Minibinder design against a phage 5-NmdU N-acetyltransferase

The site on 5-NmdU N-acetyltransferase from Pseudomonas phage PaMx11 mixes aromatic and aliphatic side chains with serines and charged residues, spread over helices, strands and loops. A binder has to cover this surface while compensating any polar groups that it takes out of water.

Target sequence: MIVVRKALPEEHKEILQVAKQSKYTKDFSNQVMFSSEAAYNKGWIHVAEHEGEIRGFYCIREKVRAPETVLYFIGVAQEAKGLGLGKKLIEHIMATTRHRRLTLNVNKQNEEARAFYDRLGFTVAGESLGGEGLALFKEW

Starting minibinder, 76 residues: SREEEKRKQLAPIKRLAYKIGGKKLADAVDKIDIQEEDFGQKVVDVFFTLAPKKLKDNPLSEELAKFLRDFLDKFD

A model of the two together, with the target as the first chain:
């Protein structure tokens, strides 16, 4: 059974263990975000549990002046690949966020993530990350 | 104002960006609109995307991460 729930600040190290399993998640600023108590308090950090263990996570920001939510990070443990955790995490964001537009940046060379977002119906809006990324969005 | 404080940090952050990732990283930071409400996170994103891989995988990057977290907490 897969359960998606708000993360607790004391779970920071467990979330990082999942994040370290991806080249791009490891290279991203997960340590920066997961040390922010404000993000936890705002409910922007969530985890996916499978078999009582944290096997996935996401970190978002719900903008105030713009009507969009930004996905900063998403990760799934390697041993939990193929269980649909990534899709469930995205579905949970879409079901619970205050907005109806989700945006993100993905490294152009991260073919796995690009395929994942493409299968979920994300659209390319342009380049990002100083030319090394693509800006993607989905609206519902 | 938050925009005034963001502007005061631009020069130090751009200098750090140049030191770490050269002109490419410094230019990417310079293009981020200071009026964006997630300005801090956008700065962090370009740092970790464009910084050299060896820096991102060693103990020095933990110090960089702490510096950027403090920067992020200040503005976001």
């Amino acid at each position: 059974m897969i359960v998606v729930r708000k993360a607790l600040p004391e779970e920071h190290k467990e979330i990082l263990q999942v994040a370290k399993q991806s080249k791009y998640t490891k290279d991203f600023s997960n340590q920066v975000m997961f040390s922010s108590e404000a993000a936890y308090n705002k409910g922007w950090i969530h985890v996916a549990e499978h078999e009582g263990e944290i096997r996935g996570f996401y970190c978002i920001r719900e903008k105030v002046r713009a009507p969009e939510t930004v996905l900063y990070f998403i990760g799934v443990a390697q041993e939990a690949k193929g269980l649909g955790l990534g899709k469930k995490l995205i579905e949970h964001i879409m079901a619970t966020t205050r907005h109806r537009r989700l945006t993100l940046n993905v490294n152009k060379q991260n073919e796995e993530a690009r395929a994942f977002y493409d299968r979920l119906g994300f659209t390319v809006a342009g380049e990002s990350l100083g030319g090394e990324g693509l800006a993607l969005f989905k609206e519902w | 104002s938050r925009e005034e404080e963001k502007r005061k940090q631009l020069a130090p952050i751009k200098r750090l960006a140049y030191k770490i990732g050269g002109k490419k990283l410094a230019d990417a930071v310079d293009k981020i609109d200071i009026q964006e409400e997630d300005f801090g996170q956008k700065v962090v994103d370009v740092f970790f995307t464009l910084a050299p891989k060896k820096l991102k995988d060693n103990p020095l990057s933990e110090e960089l991460a702490k510096f950027l977290r403090d920067f992020l907490d200040k503005f976001d």

All structures and outcomes here are computed rather than measured, with each mutation's effect inferred from how a predictive model rates the interface. Every mutant is built on, and compared with, the best design so far, called the parent.

D38A/D45W/L50H is predicted to be strongly deleterious, and the mutant cannot be placed reliably on the target. In the parent, binder D38 forms a salt bridge with target K63 and a hydrogen bond with Y72, neither of which alanine can make. Binder D45 only grazes the target and may lack room for tryptophan, while binder L50 rests against target E132. Any of the three mutations could be responsible.

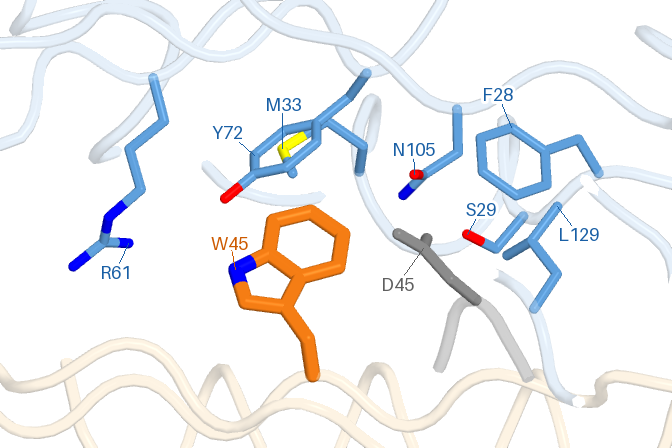
D45W overlaid on the parent's pose near target F28, S29, N105 and L129, with the old side chain gray, the new one orange and target residues blue. Each close-up shows one of several predicted models, with close polar atoms joined by dashes; the discussion ignores those that don't recur across predictions.

Q41M outperforms the parent in silico. Glutamine at this position in binder helix 3 lies against target Y72, whereas methionine also reaches M33 and F73. A flexible, nonpolar side chain probably suits these neighbors better than an amide does. Elsewhere, binder D45 gains a salt bridge to target K26, and binder E37 loses one to target R65. Q41M is carried forward.

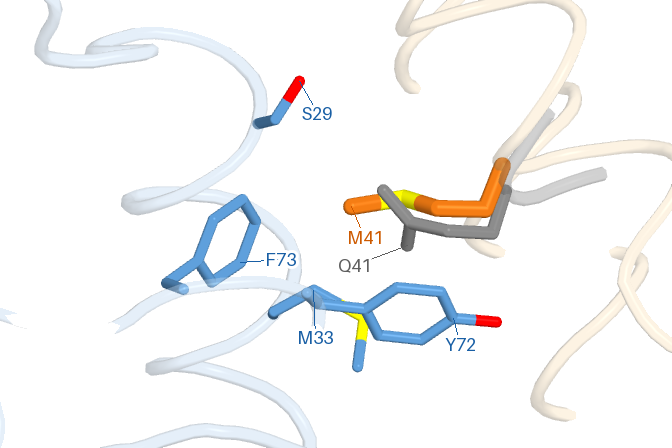
Q41M beside target M33, Y72 and F73.

With D76A, predicted binding is weaker. The binder's C-terminal aspartate only brushes target K42, while alanine contacts target W44 and makes a backbone hydrogen bond to R61. These added contacts do not explain the decline, and the parent is kept.

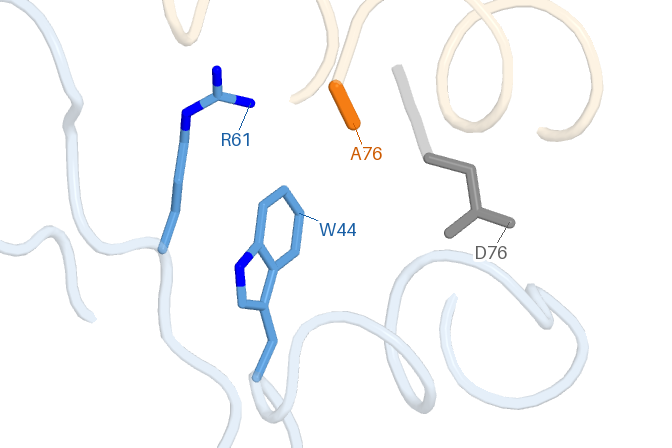
D76A with target W44 and R61, the parent overlaid on the mutant's pose.

Y18R/S61A/D76A underperforms in silico. Binder position 18, in helix 1, has no consistent target contact as either residue, and position 61, in helix 4, stays at the fringe of target F28. Binder A76 again meets target W44, now with a backbone hydrogen bond to target K42. The salt bridge from binder K24 to target E132 disappears, but no single cause can be assigned.

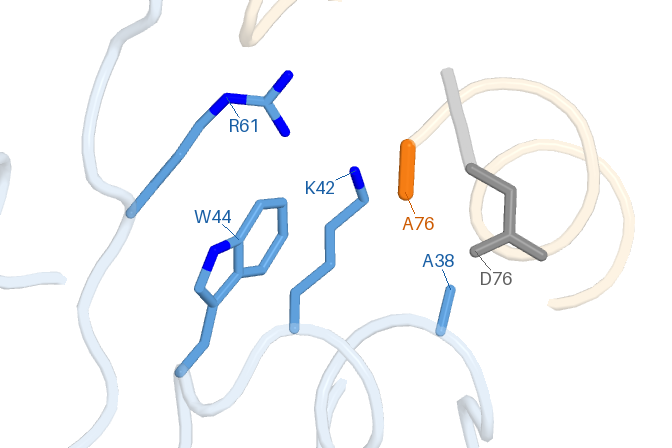
D76A among target A38, K42, W44 and R61.

D45E is predicted to be neutral. This helix 3 residue trades its salt bridge with target K26 for contact with Y72 and a hydrogen bond to N105, while binder M41 loses touch with target F73. The longer acid seems to exchange one set of interactions for another of similar worth, so aspartate stays.

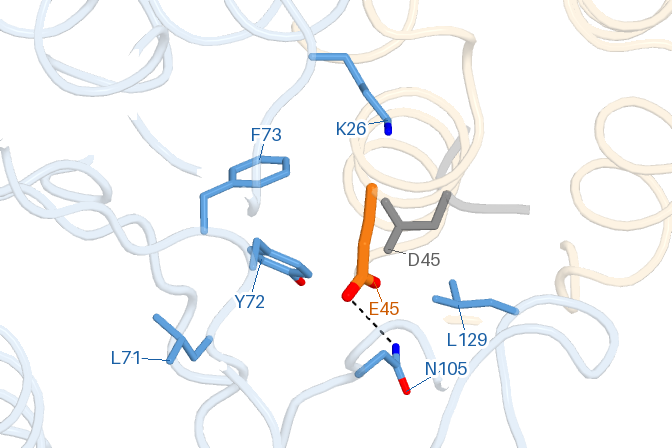
D45E with target K26, Y72, F73 and N105.

E37P/S61A/D76A is predicted to be beneficial. Binder E37, in the loop before helix 3, hydrogen bonds to the backbone of target V64, R65 and A66, whereas proline simply leans on R65. Binder positions 61 and 76 remain marginal contacts. The pose shifts, so that binder D38 bonds to the backbone of target V64 and binder M41 reaches target W44 and R61. Proline may favor this arrangement by stiffening the loop, though it is not tested alone. All three mutations enter the parent.

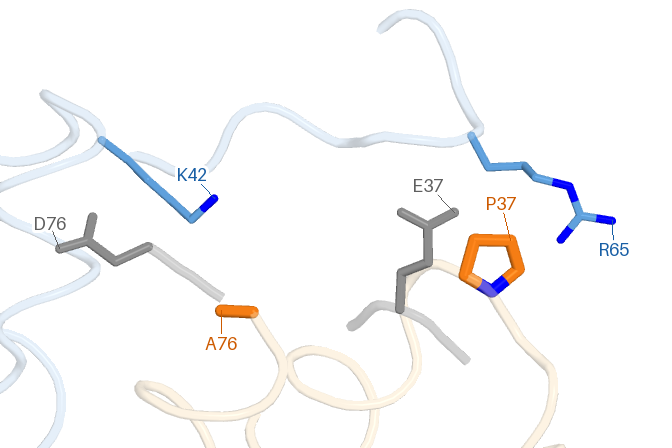
E37P and D76A with target R65 and K42, the parent overlaid on the mutant's pose.

The reversion M41Q makes predicted binding much weaker. Methionine now sits among target M33, W44, R61 and Y72, and with glutamine no dependable complex emerges. The starting design accommodates glutamine, so the shifted pose appears to rely more heavily on a nonpolar residue here.

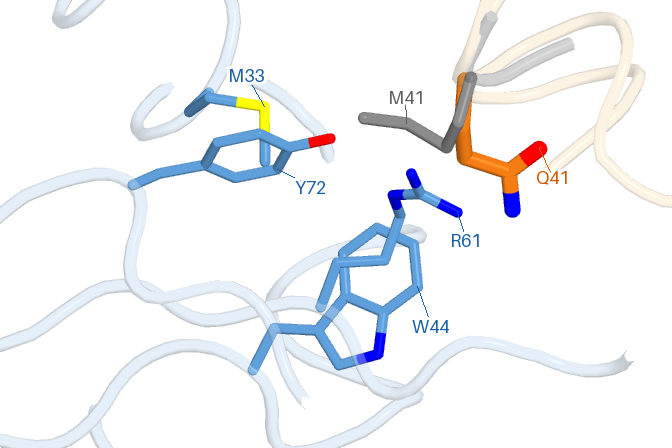
M41Q surrounded by target M33, W44, R61 and Y72.

A65S leaves predicted binding essentially unchanged and is not adopted. Both side chains sit in helix 4 against target F28 and Q31, suggesting that a small residue fits with or without a hydroxyl.

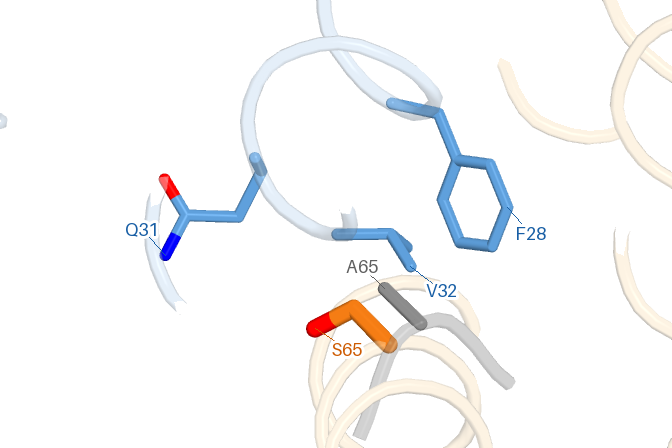
A65S next to target F28, Q31 and V32.

D73G underperforms badly in silico. In the parent, this helix 4 aspartate hydrogen bonds to target S36 and to the backbone of target E37 and A38. These lie at the start of a helix, where exposed amide groups typically welcome a carboxylate. Glycine removes that group and may also loosen the binder's helix, which could explain why no reliable pose is found.

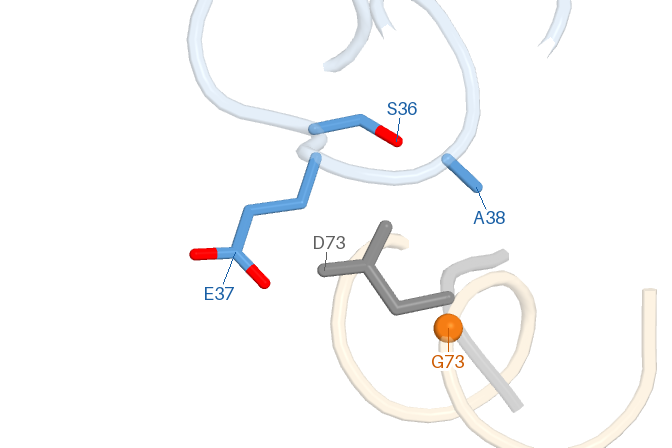
D73G overlaid on the parent's pose at target S36, E37 and A38.

D73W is predicted to be highly deleterious, again leaving the binder's placement uncertain. Tryptophan supplies bulk but cannot accept the hydrogen bonds that aspartate takes from the target backbone. Together with the glycine result, this points to a need for a compact acceptor.

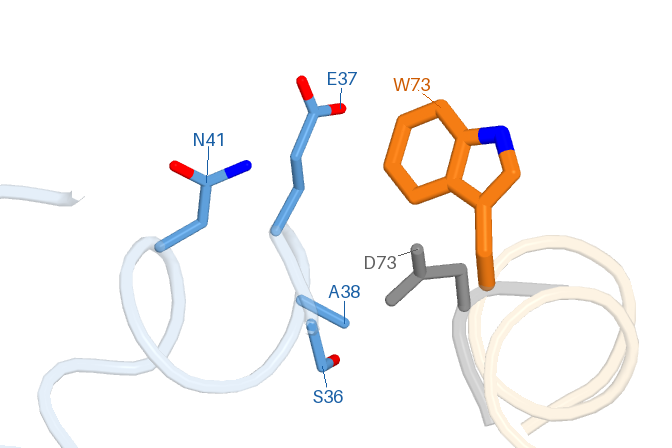
D73W overlaid on the parent's pose near target S36, E37, A38 and N41.

For R69E, predicted binding is far weaker. The parent's arginine extends from helix 4 to lie against target S35 and S36, and the mutant has no trustworthy pose. Glutamate is shorter and reverses the charge one turn from binder D73, and either difference may matter.

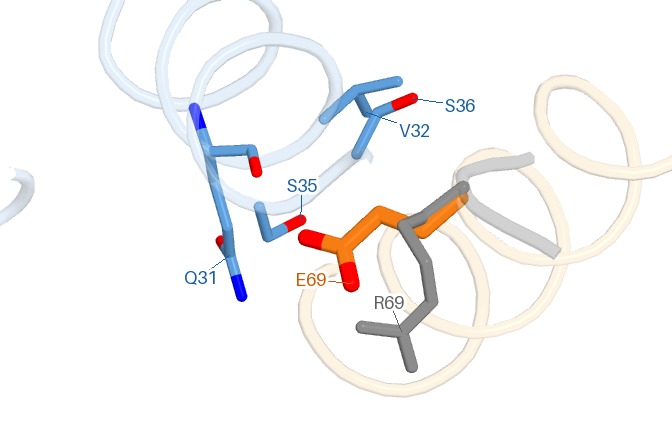
R69E overlaid on the parent's pose by target V32, S35 and S36.

L68I underperforms by a wide margin in silico. Both isomers contact target F28 and V32 from helix 4, although binder D38 loses its hydrogen bond to the backbone of target V64. The local contacts do not explain so large an effect. Isoleucine branches closer to the backbone, which might alter how the helix seats.

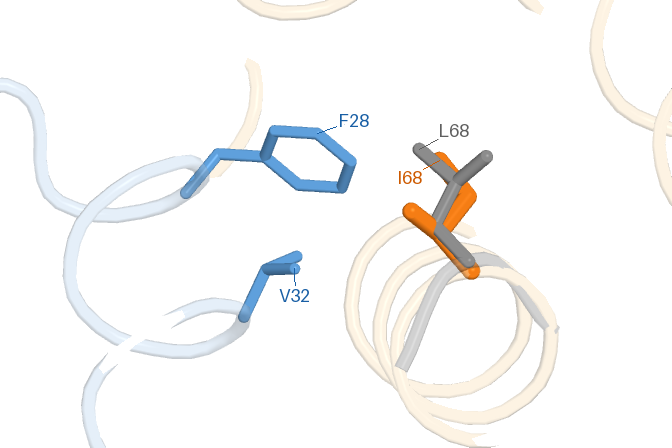
L68I against target F28 and V32.

M41F performs about as well as the parent in silico. Phenylalanine keeps contact with target M33, W44 and R61 and exchanges Y72 for A38, consistent with a pocket that accepts different large nonpolar groups. The bond from binder D38 to target V64 is lost here too, so that loss alone is unlikely to account for L68I. Methionine is retained.

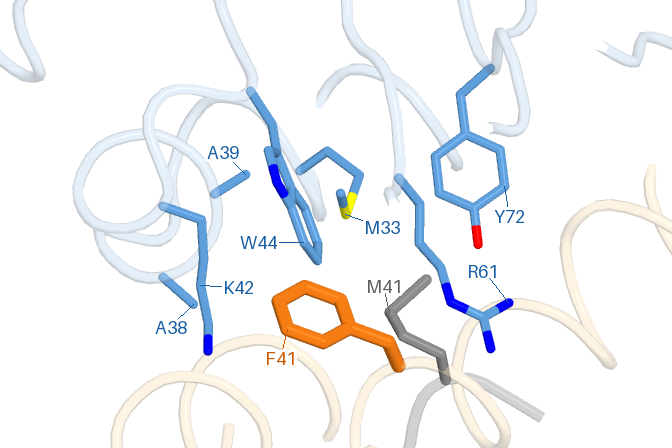
M41F among target M33, A38, W44, R61 and Y72.

F47Y is predicted to be severely deleterious. The helix 3 phenylalanine presses on target F28, while tyrosine scarcely reaches it. The added hydroxyl may be hard to accommodate, displacing the ring or disturbing the binder's own packing.

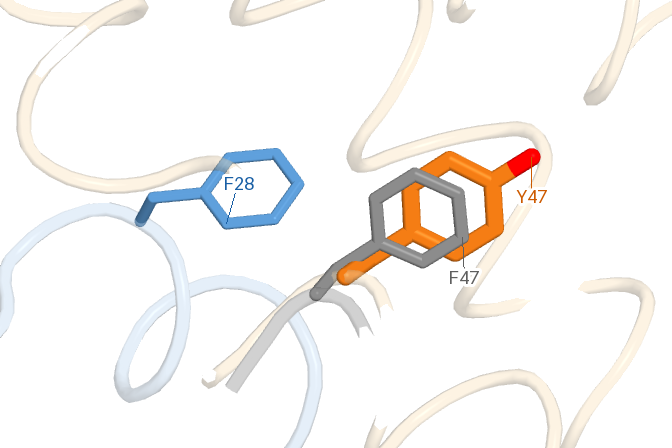
F47Y beside target F28.

R69F greatly weakens predicted binding, and no convincing pose remains. An aromatic ring replaces arginine against target S35 and S36 no better than glutamate does, so introducing a negative charge cannot be the only way to spoil this position. Arginine's length, flexibility and positive charge may all contribute.

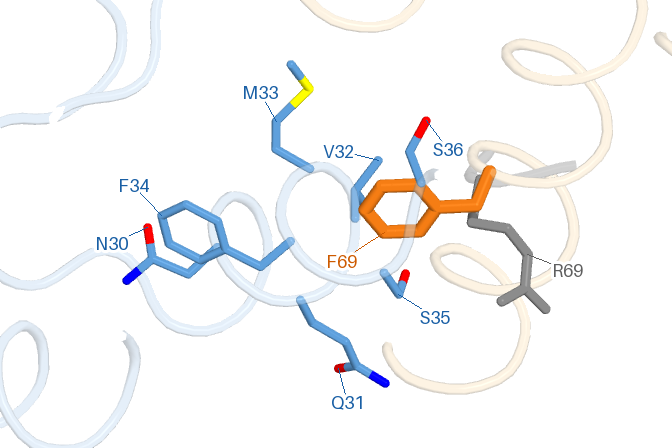
R69F overlaid on the parent's pose along target N30 to S36.

K42D strongly outperforms the parent in silico. The lysine in binder helix 3 has no stable partner on the target, whereas aspartate forms a salt bridge with target R61, replacing the one from binder D45. Binder D38 adds contact with target K63 and a hydrogen bond to the backbone of R65, and binder K53 meets target E132. Reversing the charge probably makes this end of the helix a better match for the basic target residues R61, K63 and R65. This mutant becomes the parent.

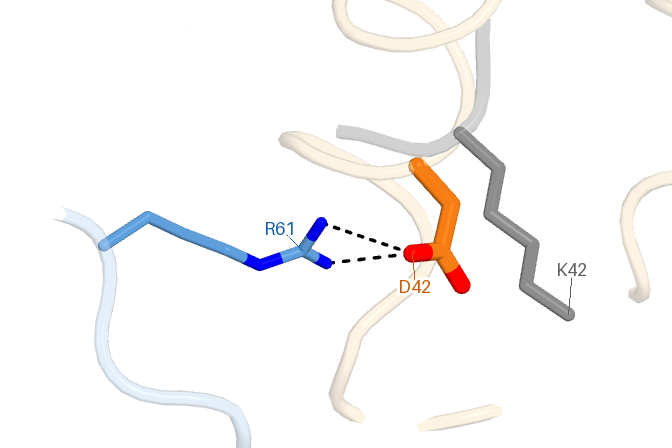
K42D with target R61.

D38Y/A61S/D73L is predicted to be very deleterious. Binder D38 gives up its salt bridge with target R61 and its bonds to the backbone of V64 and R65, and in a shifted pose the tyrosine lies against target A38, K42 and W44. Binder S61 loses contact with target F28, and binder L73 merely skims target S35 in place of aspartate's hydrogen bonds. Losing both carboxylates is a plausible cause, but the mutations are not separated. The parent stands.

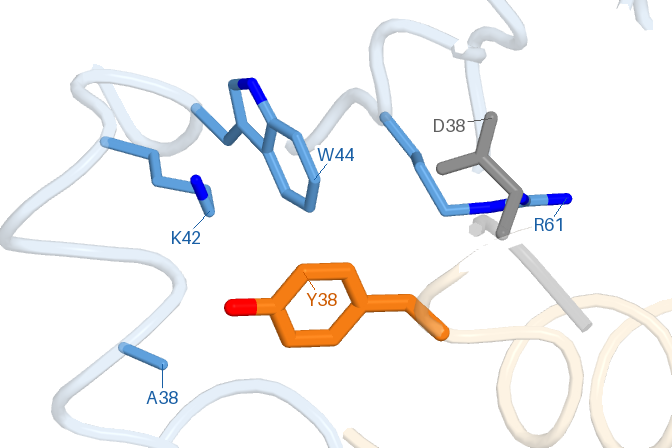
D38Y with target A38, K42, W44 and R61, the parent overlaid on the mutant's pose.

The best design overall carries E37P/Q41M/K42D/S61A/D76A. Its interface is modelled with confidence, and its predicted binding is much stronger than that of the starting design.

Final sequence: SREEEKRKQLAPIKRLAYKIGGKKLADAVDKIDIQEPDFGMDVVDVFFTLAPKKLKDNPLAEELAKFLRDFLDKFA

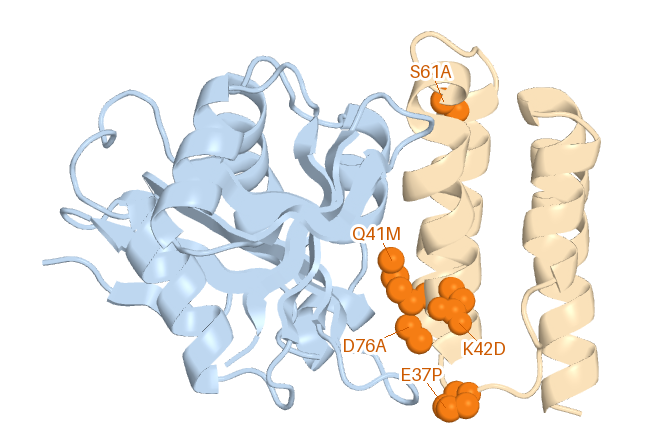
The final complex, with the target pale blue, the binder pale orange and side chains that differ from the start as orange spheres.

The predictions favor a binder with a nonpolar center flanked by well-placed acids. Binder position 41 calls for a large hydrophobic residue, methionine or phenylalanine, against target M33 and W44. Binder F48 and L68 cover target F28 and V32, with binder L55, A61, L64 and A65 also gathered around F28. On one flank, binder D38 and D42 pair with target R61, and D38 also holds the backbone of the adjacent target loop, beside binder P37. On the other, binder D73 hydrogen bonds to target S36, E37 and A38, while binder R69 lies along target S35 and S36.

Glutamate at binder position 45 and serine at 65 are tolerated in the parents where they are tried. The predictions argue against glutamine at binder position 41, lysine at 42, an acid or aromatic ring at 69, and removal of the carboxylate at 73. Even conservative mutations near target F28, such as binder L68I and F47Y, can carry a large predicted cost.